A minibinder against a DUF943 family protein

The starting design was a 75-residue minibinder, modelled against a DUF943 family protein from Enterobacterales, possibly one domain of the full protein. All structures and changes in binding described here were predicted by computer, not measured by experiment.

Target sequence: MAVDRELNFANVAVKHFPLTDNGKVDWWRDHKQILKEKFSIPVPAKNGDWYISVWNYGDGFKAKPNGDIRIFNADTQDMLCFNNDDGKCIDKDLLMRIEGNRDGSVDIQVGDKTIAIKS

Starting binder sequence: QYRVEFEPSKDGSSFRLRSIDGSQLDPNSKDSYARFKDADFGEDNSVEFTAKDGKRYRVSVNFRAQQAFVKEVPQ

Predicted complex (target, then binder):
Amino acid sequence: MAVDRELNFANVAVKHFPLTDNGKVDWWRDHKQILKEKFSIPVPAKNGDWYISVWNYGDGFKAKPNGDIRIFNADTQDMLCFNNDDGKCIDKDLLMRIEGNRDGSVDIQVGDKTIAIKS
Amino acid sequence: QYRVEFEPSKDGSSFRLRSIDGSQLDPNSKDSYARFKDADFGEDNSVEFTAKDGKRYRVSVNFRAQQAFVKEVPQ
């Protein structure tokens, strides 16, 4: 599991992610403590908001293409780079978003659904 | 409620958010877009706006990852 954080935004790359919506929600419940203890995420902003995006690790880390980058082409937008390192990038394949609120509630976005978590 | 997608301008001076669920974001437009500039955002990389439905929303942007998040702000 690879983690990158900037401000209140975190990105997590994972292998073997659950296929069902319920399995994805259970993944959050099962990993939220490890994410906090080992990776120090989430970190809320002053307004209490925080965001974790979970990405498919896919083929793993590879270098971002350099050179003839078309200004309006989205090719440079197709990858997510960790630790500001253009040699440590994955293809963008979003699996889930987790959004935290000041009141402690959590919303999970999977596909076109938003699932509220009350803890 | 809103799902949005980040679309930067060619020169990088501005961007727009497109609703991917078809909701209209700009009360003065028929389009599903809302346009923002970097100067619109505060210290948490967020901005609040009123959408076409009259409700207040907050957009938060991770510019490095080119991701946007939208949530309704309680009144």
């Amino acid at each position: 599991m690879a983690v990158d954080r900037e401000l209140n935004f975190a990105n997590v790359a994972v292998k073997h992610f659950p296929l069902t919506d319920n399995g994805k929600v259970d993944w959050w419940r099962d990993h939220k403590q490890i994410l906090k203890e080992k990776f120090s995420i989430p970190v809320p902003a002053k307004n209490g908001d925080w965001y974790i995006s979970v990405w498919n690790y896919g083929d793993g880390f590879k270098a971002k293409p350099n050179g003839d980058i078309r200004i309006f082409n989205a090719d440079t937008q197709d990858m997510l780079c960790f630790n500001n390192d253009d040699g440590k990038c994955i293809d963008k394949d979003l699996l889930m978003r987790i959004e935290g609120n000041r009141d402690g509630s959590v919303d999970i976005q999977v596909g076109d659904k938003t699932i509220a978590i009350k803890s | 409620q809103y799902r949005v997608e980040f679309e930067p301008s060619k020169d990088g001076s501005s961007f727009r958010l497109r609703s991917i669920d078809g909701s209209q974001l700009d009360p003065n437009s028929k389009d599903s877009y809302a346009r923002f500039k970097d100067a619109d955002f505060g210290e948490d990389n967020s901005v609040e706006f009123t959408a076409k439905d009259g409700k207040r929303y907050r957009v938060s942007v991770n510019f490095r990852a080119q991701q946007a998040f939208v949530k309704e702000v309680p009144q």

The binder sat with its fifth and sixth strands against the target's strands. Binder F69 lay among target F9, Y51, R97 and E99, with binder N45, S60 and N62 also touching F9. Salt bridges ringed this patch, joining binder R58 and K71 to target D49, binder R64 to target D4 and E6, and binder E43 to target K46. Each candidate carried replacements in the binder and was compared with the parent sequence, the best design up to that point.

The first candidate was D44E/R58L/F69L. D44 had touched target A45, R58 had paired with target D49, and F69 had occupied the patch around target Y51. Predicted affinity fell, and the binder could not be placed reliably. Losing a salt bridge and an aromatic ring are both plausible causes, but their effects could not be separated.

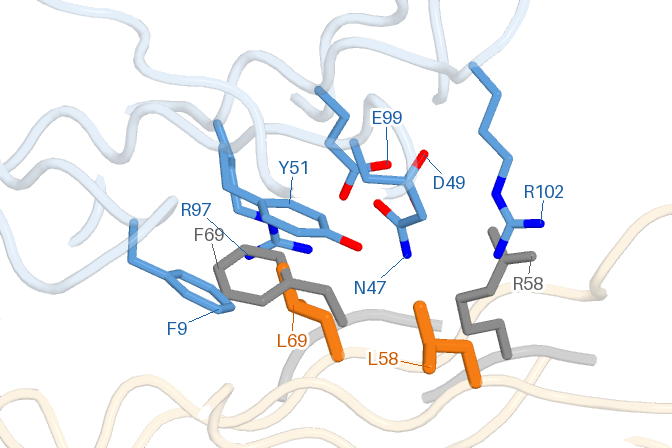
F69L and R58L near target F9, D49, Y51 and R97, with old side chains in gray, new ones in orange and target residues in blue. Each close-up shows one of several predicted models, with close polar atoms joined by dashes; the discussion ignores those that don't recur across predictions.

D44S/R58E changed the same neighbor of target A45 and the same partner of target D49. It was predicted to destabilize the complex severely, and no dependable arrangement emerged. A carboxylate at position 58 would probably repel the aspartate that arginine had attracted, although D44S may have contributed.

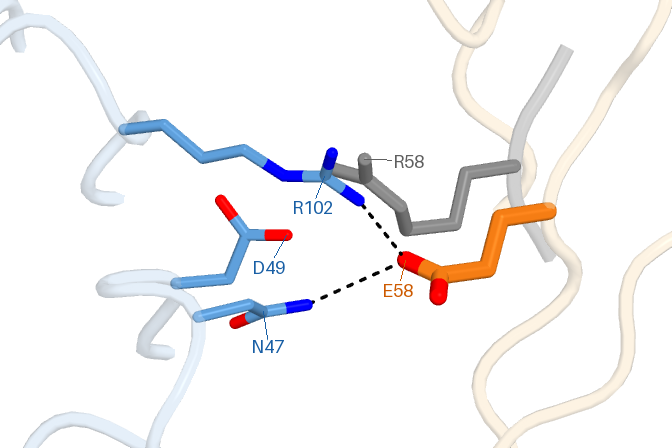
R58E near target N47, D49 and R102.

Q67E replaced a sixth-strand glutamine that rested against target W55. The change was predicted to be neutral. Glutamate kept that contact and formed salt bridges with target K92 and R97, while binder F69 lost touch with target E99. The new ion pairs may only have repaid the cost of stripping water from the charges.

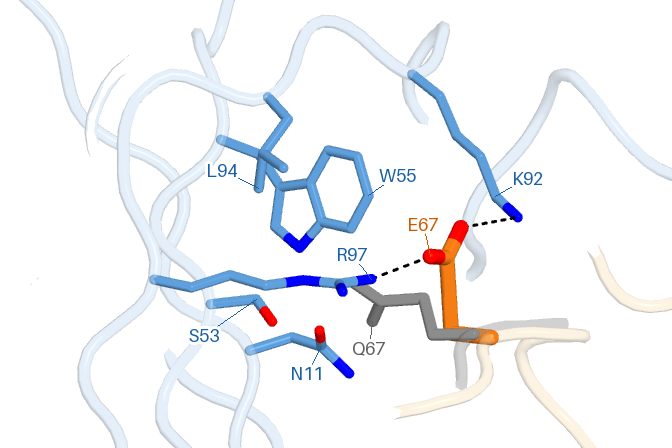
Q67E near target W55, K92 and R97.

F69R exchanged the ring lying among target F9, Y51, R97 and E99 for a positive side chain. The predicted effect was negative, and the binder's position became uncertain. Arginine might have paired with E99, but it presumably made a poor substitute for a flat, nonpolar ring between the target's aromatics and next to its R97.

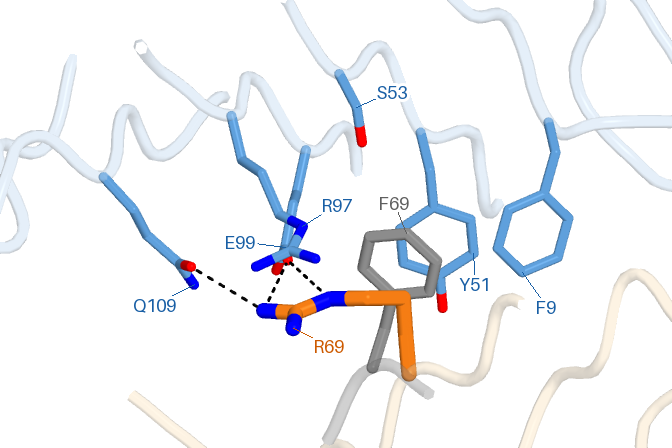
F69R near target F9, Y51, R97 and E99.

F6M altered a first-strand residue with no consistent target contact. Predicted affinity was essentially unchanged. Methionine reached F72 in a target helix, but binder Q67 left target W55 and other contacts loosened, so gains and losses may have cancelled.

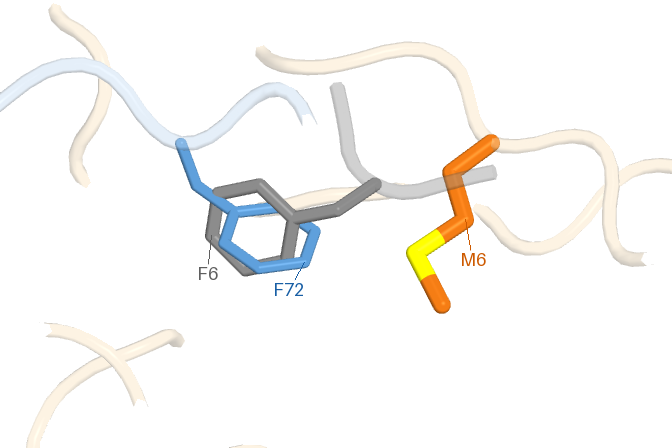
F6M near target F72, with the old binder laid onto the new pose.

E43D shortened the loop residue that paired with target K46. The modelled complex was about as stable as before. Aspartate made no lasting target contact, which suggests that this salt bridge contributed little or that small rearrangements elsewhere made up for it.

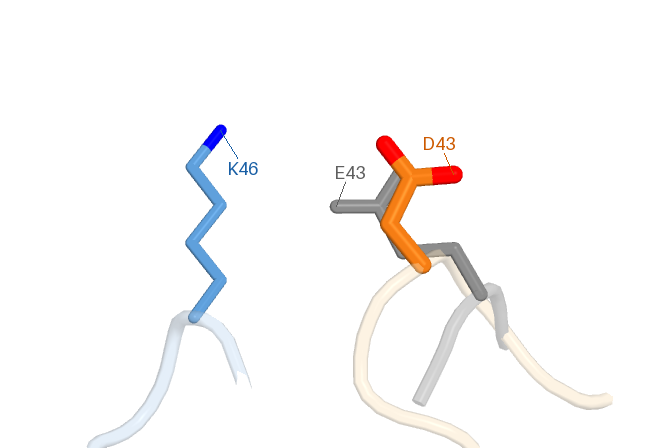
E43D near target K46.

In D38V/N62D, the loop residue D38 had no regular partner, while N62 lay against target F9. The pair was predicted to be beneficial and became the parent sequence. V38 met target F72, as did binder Q66, and the backbone of binder F6 hydrogen-bonded to target Q77. D62 stayed against F9 and gained a hydrogen bond to target N11, despite the like charge of target E6 nearby. Either the nonpolar contact or the new hydrogen bonding could explain the gain.

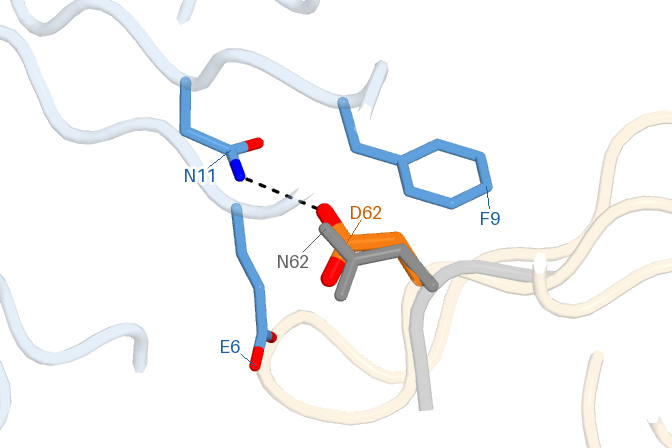
N62D near target E6, F9 and N11.

F6M/D44F/V59L came next. F6 by now touched target F72 and Q77, D44 only grazed the target around L7 and A45, and V59 had no steady contact. Predicted affinity rose, and all three replacements were carried forward. F44 settled against target L7, N8 and A45, M6 kept F72 but not the bond to Q77, and L59 made no lasting contact. Covering a partly nonpolar patch with a ring instead of a carboxylate is the likeliest explanation, especially as F6M had been neutral in an earlier parent, but D44F was never tested alone.

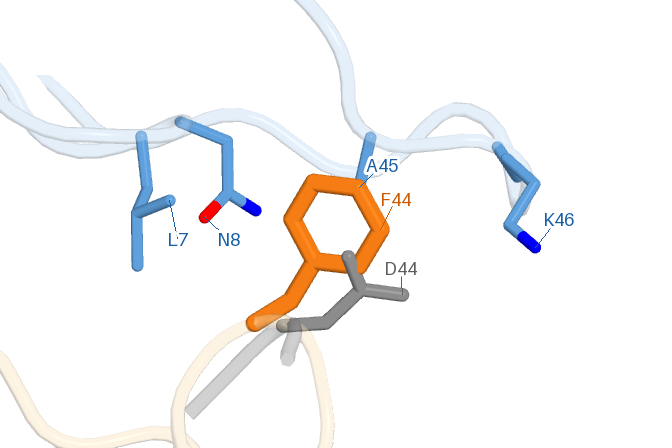
D44F near target L7, N8, A45 and K46.

D40G removed a loop side chain that had no persistent contact with the target. It was predicted to be deleterious. Glycine made no contact either, so the interface offers no explanation; a more flexible binder loop is one possibility.

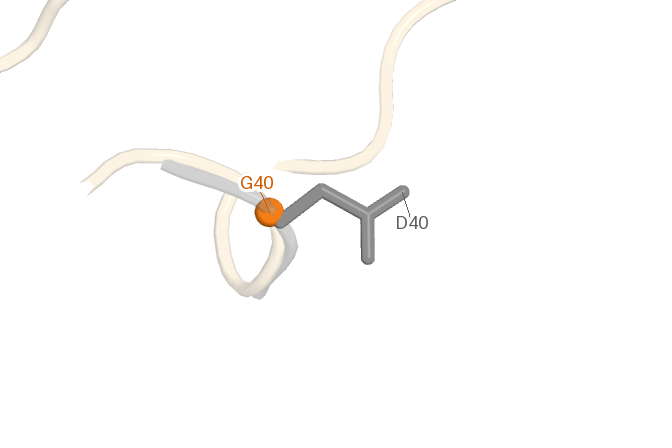
D40G, with no target residue close enough to be drawn.

P8N/S9Q changed the end of the first strand, where P8 lay against target F72, N73, A74 and Q77, and S9 shared a backbone hydrogen bond with target A74. Predicted affinity fell sharply. N8 retained only F72, Q9 lost the hydrogen bond, and binder M6, F15 and V38 all parted from F72. The rigid proline may have shaped this edge to fit the target, though the serine could also have mattered.

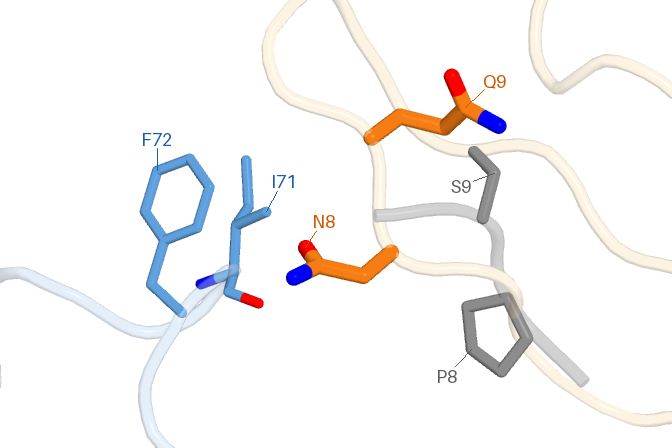
P8N and S9Q near target I71 and F72, with the old binder laid onto the new pose.

I20K put a charge at a loop position with no regular target partner. The predicted effect was negligible. Lysine also stayed clear of the target, consistent with a tolerant site outside the interface.

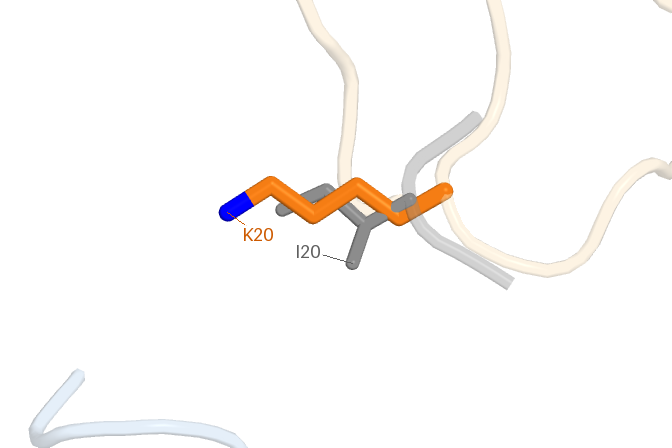
I20K, with no target residue close enough to be drawn.

R3L/A68K replaced two hydrogen-bonding residues: R3 reached the backbone of target G111, and the backbone of A68 bonded to target R97. The combination was predicted to be strongly deleterious. Leucine lost the link to G111, and binder V38 and F44 slipped from target F72 and L7, respectively. K68 kept the backbone bond, but its bulk and positive charge near R97 may have added to the penalty.

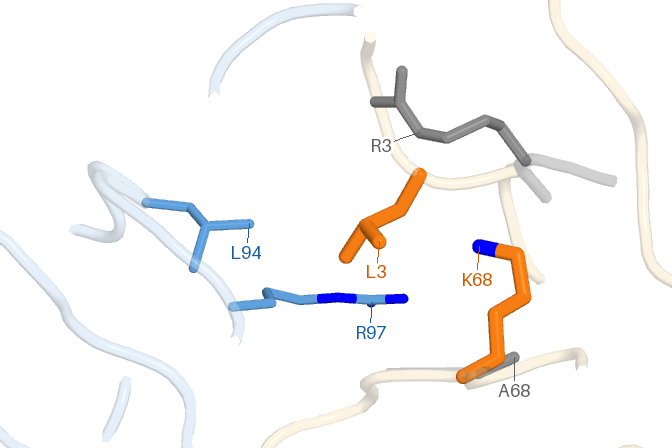
R3L and A68K, with target L94 and R97 drawn and the old binder laid onto the new pose.

S9A/F63R/F69Y involved the backbone partner of target A74, a loop phenylalanine against target F72, and the ring beside target Y51. The predicted effect was large and negative. Y69 preserved the ring's contacts and added a hydrogen bond to target S53, and R63 still touched F72, but A9 lost the bond to A74. That loss, a charge against F72 or the burial of a hydroxyl could each have outweighed the new bond.

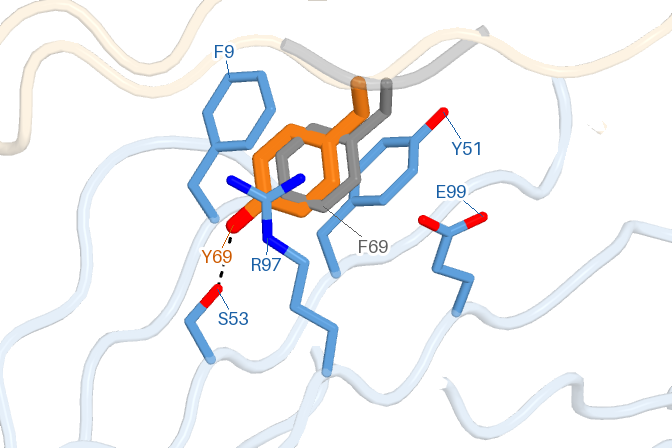
F69Y near target F9, Y51, S53, R97 and E99.

In R3N/F69I, the old residues had bonded to target G111 and filled the patch around target F9 and Y51. Predicted affinity dropped steeply. N3 bonded to target R97 instead, and binder A68 lost its own bond to that arginine. I69 touched Y51 and R97 but no longer target F9 or E99, suggesting that a branched aliphatic side chain cannot span the patch as the ring did.

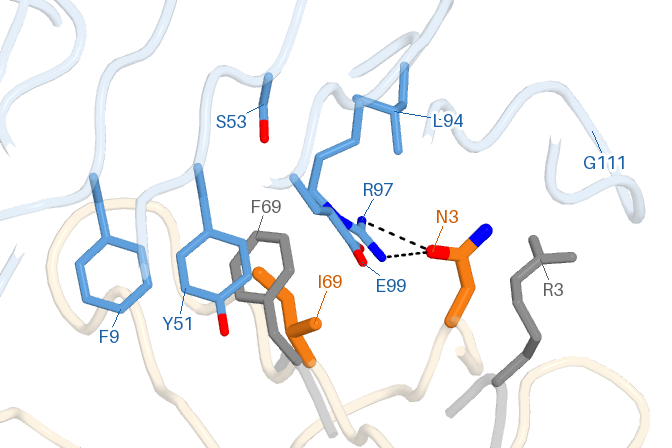
F69I and R3N near target F9, Y51, R97, E99 and G111.

R3Q/F63Y changed the partners of target G111 and F72. It was predicted to destabilize the complex. Q3 lay against target D112 and bonded to its backbone, while Y63 remained on F72. The contacts do not clearly account for the decline, though arginine's charge may suit the neighborhood of the acidic D112 better.

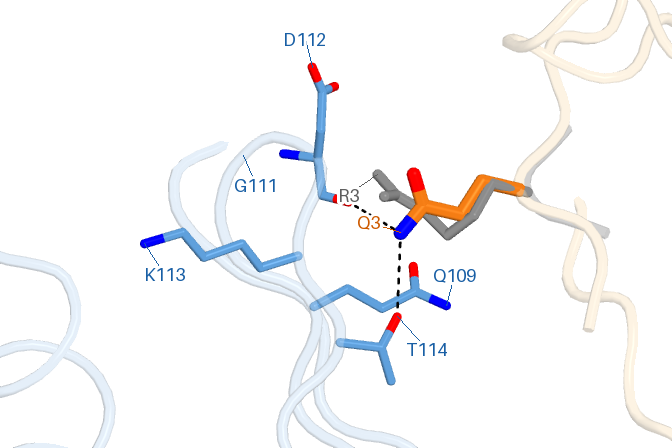
R3Q near target Q109, G111 and D112.

M6H/P8N/K71S replaced two residues lying against target F72, along with the lysine that paired with target D49 and hydrogen-bonded to target N101. A large loss of affinity was predicted. The binder shifted: H6 still touched F72, but N8 only brushed it, and binder V38 and F63 lost it. S71 bonded to target E99 in place of the lysine's partners. Weakening two separate parts of the interface probably allowed the movement.

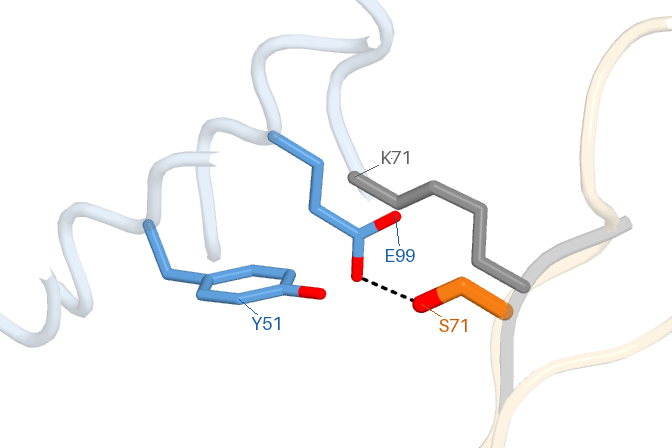
K71S near target Y51 and E99, with the old binder laid onto the new pose.

R3N/F15Q/E43M altered the residues that met target G111, F72 and K46, respectively. The predicted effect was strongly negative. None of the new side chains held a target contact, and binder M6 and P8 also left F72. Since the K46 salt bridge had been lost earlier without predicted cost, the other two replacements are likelier causes, with a polar Q15 perhaps disrupting the nonpolar cluster around F72.

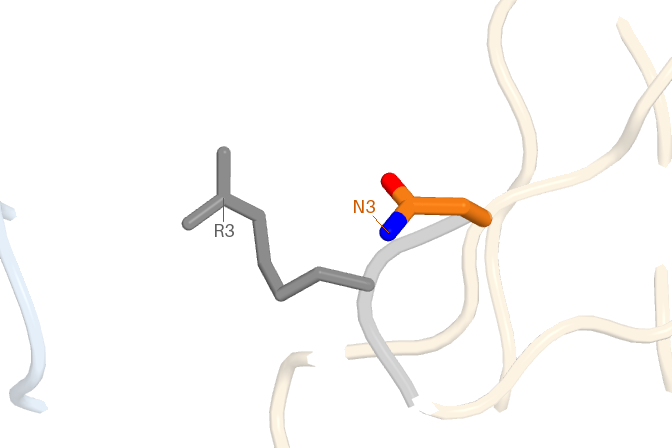
R3N, with the old binder laid onto the new pose and no target residue close enough to be drawn.

A34I enlarged a third-strand residue with no steady target contact. It was predicted to stabilize the complex and joined the parent sequence. Isoleucine did not engage the target either, so contacts do not explain the gain. Its preference for strands may have firmed up the binder's own fold.

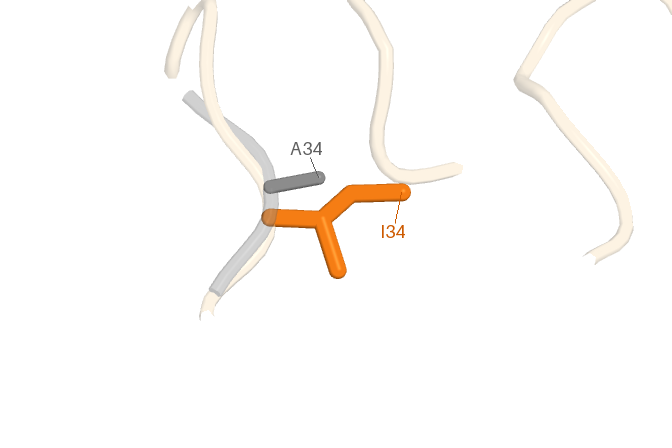
A34I, with no target residue close enough to be drawn.

S13T added a methyl group to a loop residue without a consistent partner. Predicted affinity held level, and the replacement was not kept. T13 made no lasting contact, and a new salt bridge between binder K10 and target D75 brought no evident advantage.

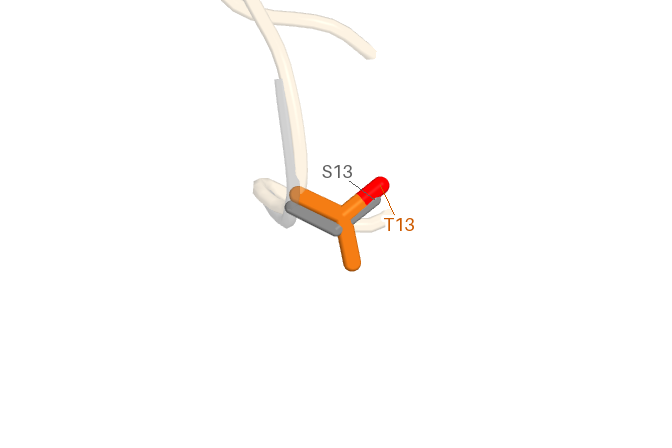
S13T, with no target residue close enough to be drawn.

The best design overall therefore carried F6M/A34I/D38V/D44F/V59L/N62D. Its predicted affinity was far above that of the starting design, and its interface was modelled with confidence.

Final binder sequence: QYRVEMEPSKDGSSFRLRSIDGSQLDPNSKDSYIRFKVADFGEFNSVEFTAKDGKRYRLSVDFRAQQAFVKEVPQ

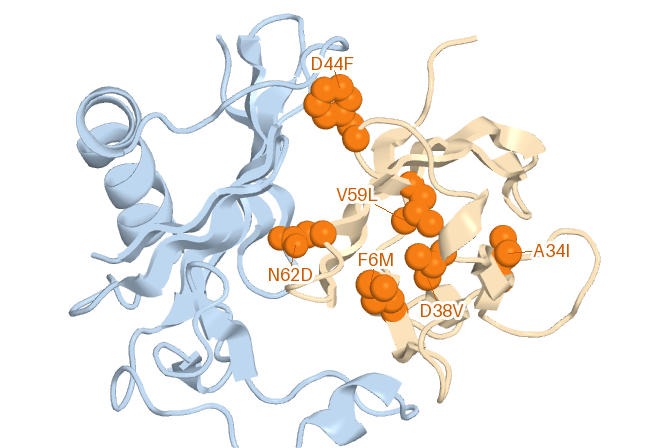
The whole final complex, with the target in pale blue, the binder in pale orange and the side chains that differ from the start as orange spheres.

The predictions favor a binder that covers target F9 and Y51 with phenylalanine at position 69, flanked by S60. Every candidate with another residue at 69 fared worse, though only arginine was tested alone. They also favor positive side chains at binder positions 58 and 71 facing target D49, and arginine at 3 beside target G111 and D112. Binder R64, opposite target D4 and E6, persisted but was never varied. The preferred design adds an aromatic ring at 44 against target L7 and A45, and an aspartate at 62 bonded to target N11. The evidence for all these supporting positions, where they were varied, comes from combined replacements.

Near target F72, the predictions favor keeping binder P8 and S9 and nonpolar residues at 6, 15, 38 and 63, with less certainty because these contacts were not steady in the final model. They argue against an acid at binder position 58, a long cation at 68, polar replacements around target F72, and glycine at 40. An added salt bridge or hydrogen bond was not in itself enough to raise predicted affinity.